Fitting a helical minibinder to a bacterial periplasmic protein

A surface that mixes oily and charged groups poses a double problem: a binder has to cover the nonpolar parts while offering partners to the polar groups it takes away from water. The target here, a bacterial periplasmic protein, presented such a surface across a helix, several strands and their loops. The gains, losses and ties described below are computational estimates, as are the structures; none was measured.

Target sequence: MSKIFALIALLTALVFAKEPNFDPSSVHIFELKKDEWARVFITEKRTQRVETFDFRWTLFDSTNITVQSFFRRYPRQMVFSLRQGQNTYMQRVLPDFTMPPNESVSLYISFIDFKDKKAHFRVALLDESKRVDVGFRDPDEAK

Starting minibinder, 64 residues: GPSPAEVEDIIEILMGMFMFPLRRFLASPPDDDEQDARDLSEMYRIGRMLLYYMRLRARQRAQQ

Modelled complex:
Amino acid sequence: MSKIFALIALLTALVFAKEPNFDPSSVHIFELKKDEWARVFITEKRTQRVETFDFRWTLFDSTNITVQSFFRRYPRQMVFSLRQGQNTYMQRVLPDFTMPPNESVSLYISFIDFKDKKAHFRVALLDESKRVDVGFRDPDEAK
Amino acid sequence: GPSPAEVEDIIEILMGMFMFPLRRFLASPPDDDEQDARDLSEMYRIGRMLLYYMRLRARQRAQQ
Repeated sequence: MSKIFALIALLTALVFAKEPNFDPSSVHIFELKKDEWARVFITEKRTQRVETFDFRWTLFDSTNITVQSFFRRYPRQMVFSLRQGQNTYMQRVLPDFTMPPNESVSLYISFIDFKDKKAHFRVALLDESKRVDVGFRDPDEAK
Repeated sequence: GPSPAEVEDIIEILMGMFMFPLRRFLASPPDDDEQDARDLSEMYRIGRMLLYYMRLRARQRAQQ
């Protein structure tokens, strides 16, 4: 099936979709100096298991920023751009299930600004079924 | 309900989120049907929220 046909089908399905709400309390902005670690705590409500998603940036060349992340001991390197559509990465943190059906839980990290030697990252959680509690730890610069 | 400024912020966040599965879907190779289905599902989930807030913005603008 062509990708254009699939997108038309998607747009058609959206016309009939029920109206969900986005939870703005799941959004946090980190302001990070080079090599400062941000931490996102993800607690699964069913199991009370706590996972962490950690990230830092290591290089910025006026447009592109290099980010190192760790989730479940899996390291990843990403390059973000301030250009729209290239400034965002998604990390799936819980899979979907079919029995009973549950939506996956996804963490979106966006590079939104750079000023005063700090990179600004917006973190947002997509969790319609309310499967997790999310927490954030900013780096402490002034201690 | 959310203020007009809050609605604009939410739309901006959702637009940014939507671009990730869209970009990956358009760039994916033709033999990766499972990943394509995941990206379409993600676009649907984000898209219905985005549509809701765009309609809310239109209502707020009509009321001033």

The binder met the target with two helices and the loop between them. Each variant made one swap in the baseline, meaning the best design up to that point, and a swap was carried forward only if it improved on that baseline.

Ser28Ala was predicted to be binding-neutral. In the binder's loop, Ser28 hydrogen-bonded to target Lys3 through both its backbone and its side chain. Alanine gave up the hydroxyl but kept the backbone bond. The hydroxyl therefore seemed to add little, as often happens when water can take over a hydrogen bond. The starting design remained the baseline.

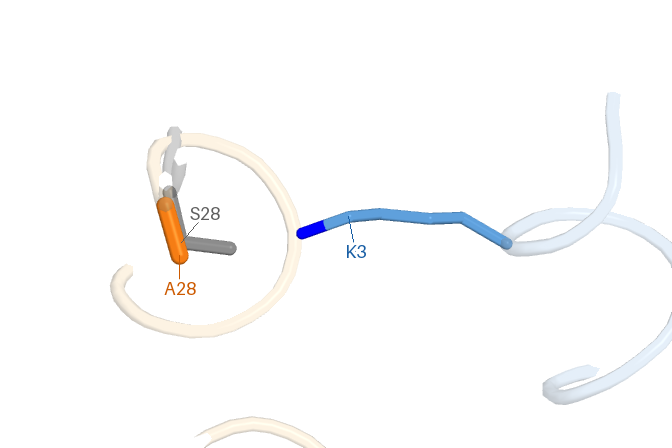
Ser28Ala beside target Lys3, with the old side chain in gray, the new one in orange and the target in blue. The close-ups each come from a single predicted structure, whose polar contacts are dashed; the description keeps to bonds found in a majority of the models.

The Arg38Glu variant was predicted to bind the target better. Arg38, on the binder's second helix, had held a positive charge close to target Arg92. Glutamate lay against that arginine and formed a salt bridge with it, while binder Arg23 picked up a contact with target Gln86. The likely explanation is that one swap both removed a repulsion and supplied an attraction. This variant became the baseline.

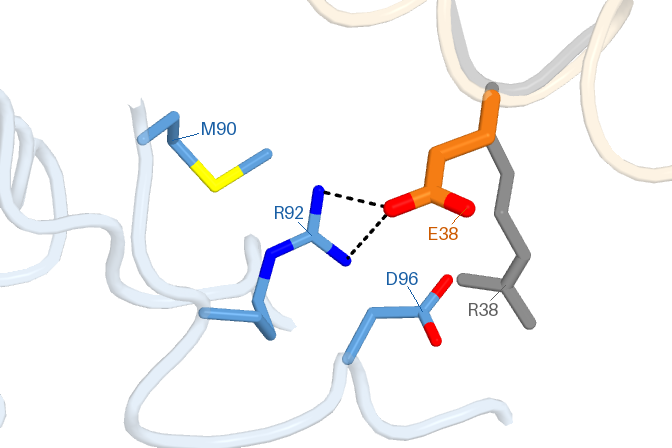
Arg38Glu with target Met90, Arg92 and Asp96.

The computed estimate was that Asp36Tyr left binding unchanged. Asp36, on the second helix, only grazed target Lys3, and the much larger tyrosine did no more than brush target Ser2, Lys3 and Ala6. Elsewhere, binder Ile13 and Met17 lost contact with target Phe22, and binder Ser28 lost a hydrogen bond to Lys3, at no evident net cost. An aromatic ring generally needs a surface to lie against, and this one apparently found little. Asp36 was retained.

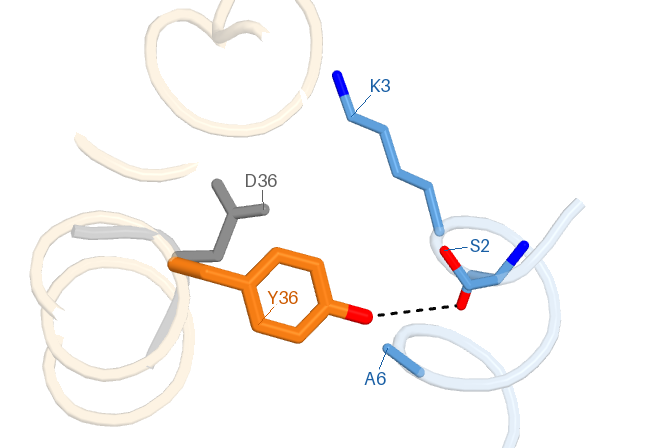
Asp36Tyr with target Ser2, Lys3 and Ala6.

For Ile13Ser, predicted binding to the target was lower. From the first helix, Ile13 rested against target Phe22, Val27 and Arg122. Serine reached only Arg122, and binder Leu14 and Met17 also came away from Phe22. A small polar side chain probably could not replace the branched hydrocarbon that had covered this nonpolar patch. The baseline kept its isoleucine.

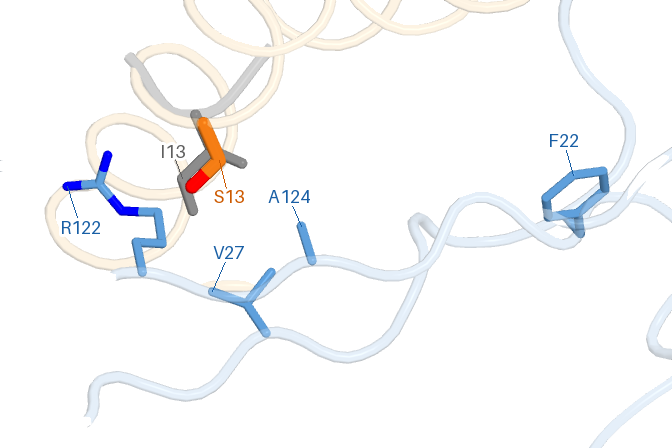
Ile13Ser among target Phe22, Val27, Arg122 and Ala124.

What Arg45Glu did, basically, was sharply reduce predicted binding. Arg45, on the second helix, formed a salt bridge with target Glu128, hydrogen-bonded to the backbone and side chain of target Ser104, and lay against target Glu103 and Leu126. Glutamate lost all of this, touching target Asn102 instead and bringing a negative charge near Glu128. Binder Arg48 gained a bond to the backbone of target Lys18 but lost its salt bridge to Glu103, and packing on target Phe22 thinned. The charge reversal appeared to disrupt a whole polar network, and it was discarded.

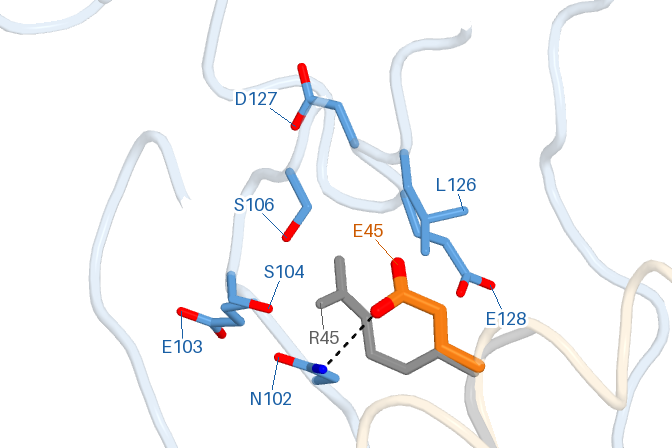
Arg45Glu with nearby target residues, including Asn102, Glu103, Ser104, Leu126 and Glu128.

Against the target, the Ile10Ser variant performed worse than the baseline in the predictions. Ile10, on the first helix, pressed against target Phe22, whereas serine scarcely reached the ring. No other contact changed, which points fairly directly to lost nonpolar packing as the cause. A residue with a single partner can still matter, and Ile10 stayed.

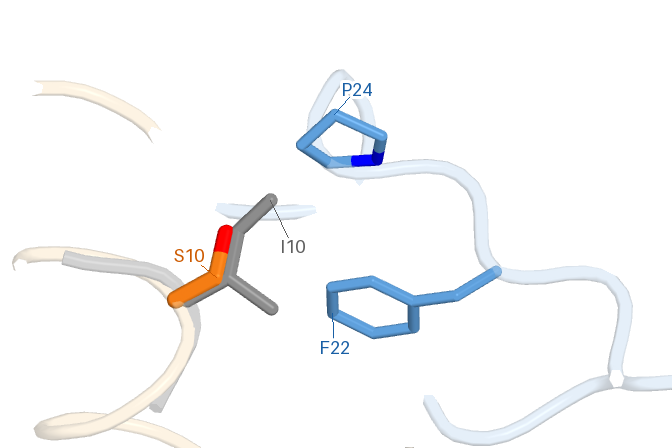
Ile10Ser with target Phe22 and Pro24.

Leu40Met was binding-neutral as modelled. Leu40, on the second helix, touched Ala6 in the target's helix. The longer methionine kept that contact and extended to target Leu10, while binder Asp36 gained a salt bridge with target Lys3. The added contacts brought no clear benefit, perhaps because holding a flexible methionine still has a cost of its own. Leucine was kept.

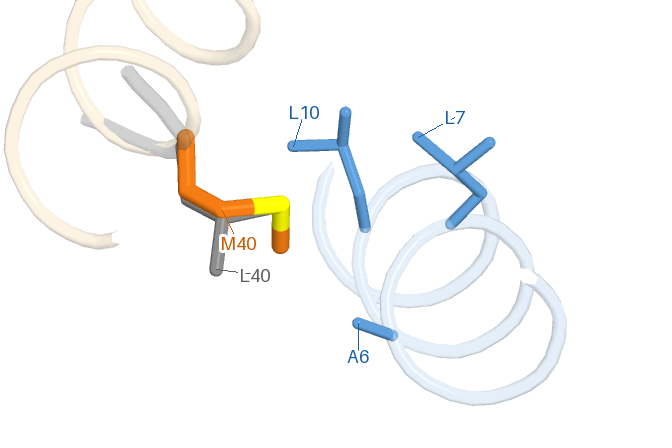
Leu40Met with target Ala6, Leu7 and Leu10.

The Asp36Glu variant was expected to bind the target about as well as the baseline. With one more methylene group, this second-helix side chain turned a glancing contact with target Lys3 into a salt bridge. Ion pairs at the edge of an interface often earn little, since both partners are already well solvated, and that may have been the case here. The swap was not carried forward.

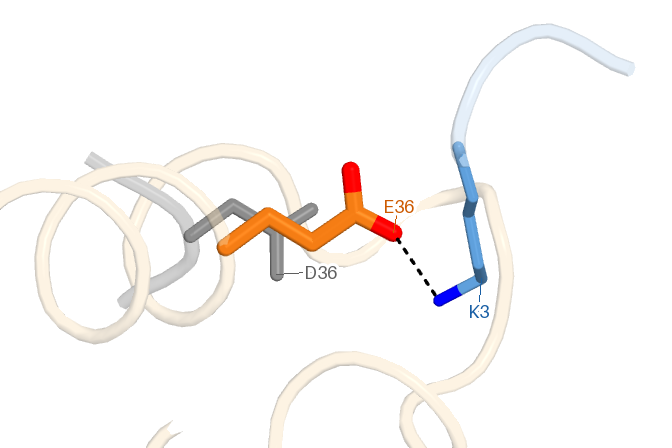
Asp36Glu beside target Lys3.

The computed estimate was that Glu12Arg weakened binding. Glu12, on the first helix, made only a marginal contact with target Arg122, and arginine found no lasting partner. Binder Ile13 and Met17 lost contact with target Phe22, as did binder Arg23 with target Gln86. These changes do not fully explain the result, since the same Phe22 contacts had vanished harmlessly with Asp36Tyr. Charges act at a distance, however, so an acid near Arg122 may have helped without a close pairing. Glu12 remained.

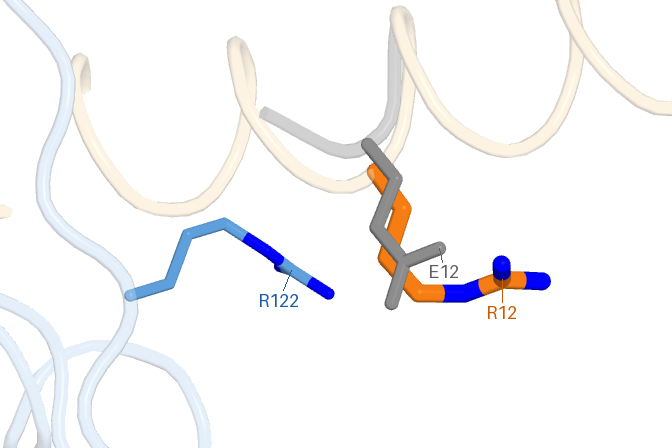
Glu12Arg beside target Arg122.

For Tyr52Asn, predicted binding to the target was higher. In the baseline, this second-helix tyrosine merely skimmed target Pro20. Asparagine settled against target Glu19 and hydrogen-bonded to both the Pro20 backbone and target Asn21, and binder Arg55 also came into contact with Glu19. A loop often leaves polar groups free for pairing, and a short amide plausibly suited them better than a bulky ring. The new baseline carried Arg38Glu/Tyr52Asn.

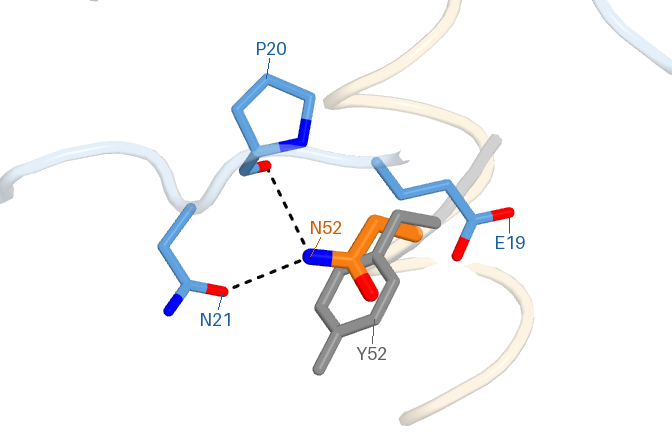
Tyr52Asn with target Glu19, Pro20 and Asn21.

What Arg45Glu did on this new baseline was, once again, greatly reduce predicted binding. Glutamate kept a contact with target Leu126, but the hydrogen bonds to target Ser104 disappeared and the salt bridge with target Glu128 gave way to a meeting of like charges. Binder Arg48 again lost target Glu103, gaining contacts with target Leu14 and Lys18 instead. The improvement at position 52 evidently could not compensate, and Arg45 stayed.

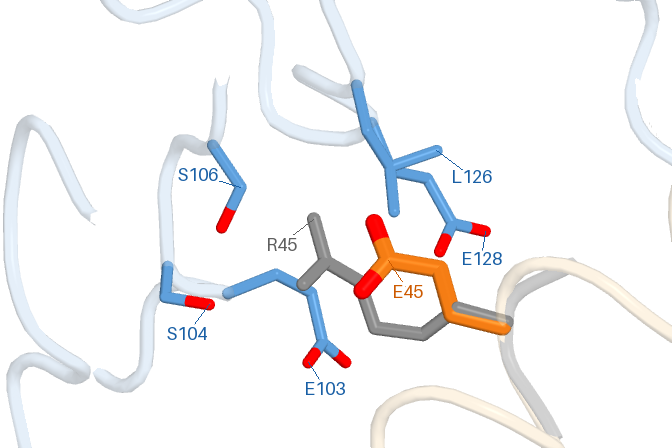
Arg45Glu with target Glu103, Ser104, Ser106, Leu126 and Glu128.

Against the target, the Asp36Tyr variant of the updated baseline was predicted to perform on par with it. This time the tyrosine replaced aspartate's faint contact with target Lys3 by a hydrogen bond to the backbone of target Met1, while binder Ser28 lost a bond to Lys3. Position 36 seemed indifferent to the choice among aspartate, glutamate and tyrosine, and the baseline did not change.

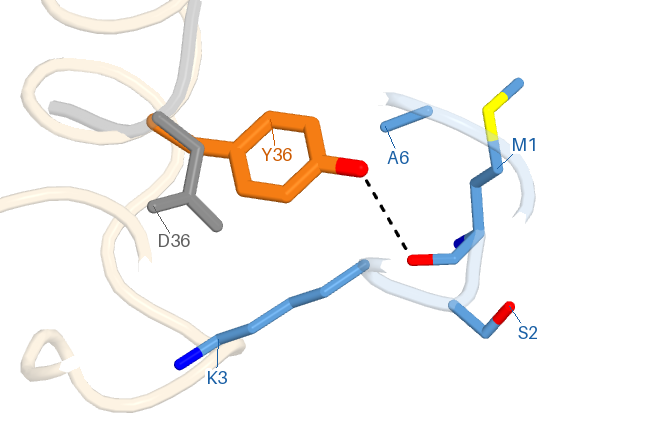
Asp36Tyr with target Met1, Ser2, Lys3 and Ala6.

Ile13Ser, repeated on the updated baseline, was a large loss for predicted binding. Serine hydrogen-bonded to target Arg122, and binder Glu12 gained a salt bridge to the same residue, but the isoleucine's packing against target Phe22 and Val27 was gone. On the second helix, Glu42 lost its hydrogen bond to target Ser106, Asn52 its bond to target Asn21, and Arg45 its packing against target Glu128. New polar contacts apparently could not substitute for the nonpolar fit, and the swap was dropped.

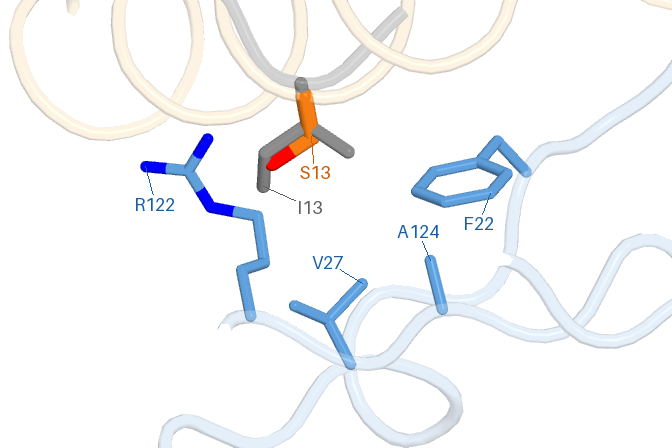
Ile13Ser with target Phe22, Val27, Arg122 and Ala124.

The Arg48Leu variant was predicted to bind the target far worse. From the second helix, Arg48 lay along target Ala17 and Pro20 and formed salt bridges with target Glu103 and Glu128. The leucine variant could not be placed reliably on the target, so its contacts are unknown. Leucine offers hydrocarbon but no charge, which makes the loss of the salt bridges a reasonable, though unconfirmed, explanation. Arg48 was retained.

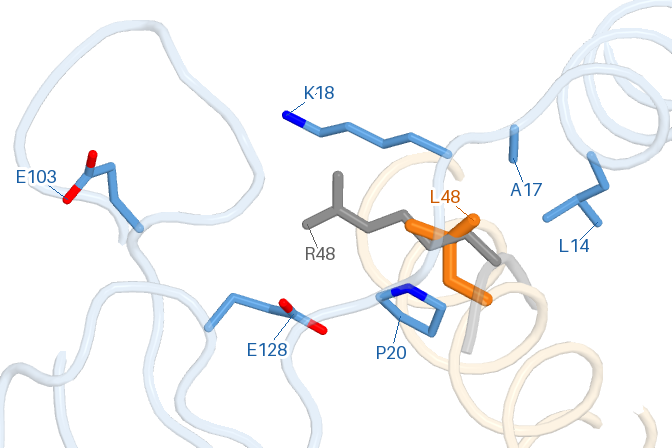
Arg48Leu with nearby target residues, including Ala17, Pro20, Glu103 and Glu128.

The computed estimate was that Asp9Met left binding as it was. Neither side chain at this first-helix position kept up any contact with the target. Even a change from charged to nonpolar can pass unnoticed when there is no partner to sense it, which probably accounts for the tie. Asp9 stayed in the baseline.

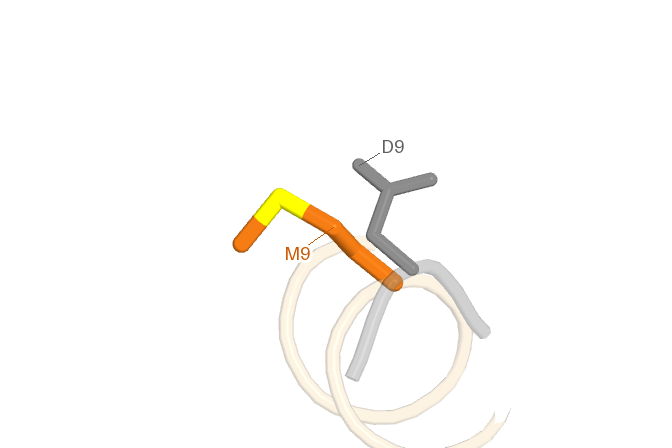
Asp9Met, with no target residue near enough to be drawn.

For Arg45His, predicted binding to the target was much lower. Histidine hydrogen-bonded to target Glu128, but lacked arginine's salt bridge, its bonds to target Ser104 and its packing against target Glu103 and Leu126. Binder Glu42 picked up a bond to Ser104, among other gains, yet binder Arg48 lost its salt bridge to Glu103 and binder Asn52 its bond to target Asn21. Histidine is shorter than arginine and usually uncharged, so repulsion alone could not explain the losses at this position. The site seemed to need arginine's reach, its positive charge or both, and the swap was discarded.

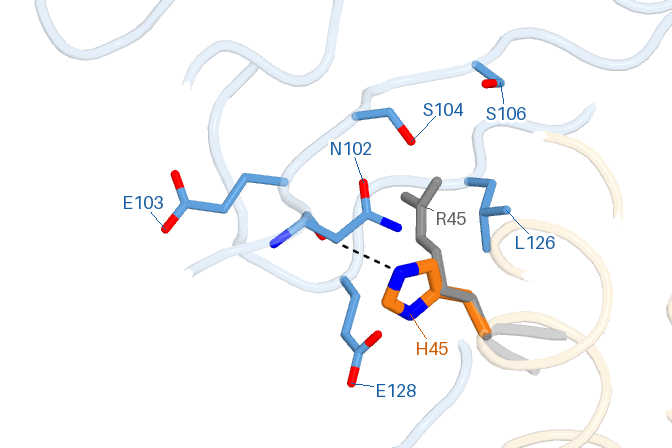
Arg45His with nearby target residues, including Glu103, Ser104, Leu126 and Glu128.

The best design overall was Arg38Glu/Tyr52Asn, which was predicted to bind better than the starting design and had a confidently modelled interface.

Final sequence: GPSPAEVEDIIEILMGMFMFPLRRFLASPPDDDEQDAEDLSEMYRIGRMLLNYMRLRARQRAQQ

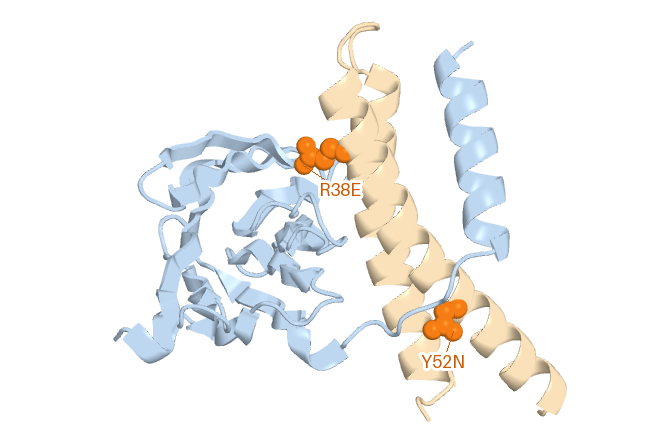
The whole final complex, with the target in pale blue, the binder in pale orange and the changed side chains, Glu38 and Asn52, as orange spheres.

The predictions favored a binder that matched this target patch by patch. On the second helix, they called for arginines at positions 45 and 48 facing target Glu103 and Glu128, a glutamate at 38 opposite target Arg92, and a compact hydrogen-bonding asparagine at 52 beside the target loop from Glu19 to Asn21. On the first helix, they favored substantial nonpolar side chains at 10 and 13 against target Phe22, and glutamate over arginine at 12. Binder Phe20, Met43, Tyr44 and Met49 also packed against the target, although no swap tested their importance. Positions 9, 28, 36 and 40 tolerated the swaps tried without benefiting from them. The changes to avoid, according to the predictions, were placing like charges together, taking either arginine away from the acidic patch, and trading the hydrocarbon around target Phe22 for small polar groups.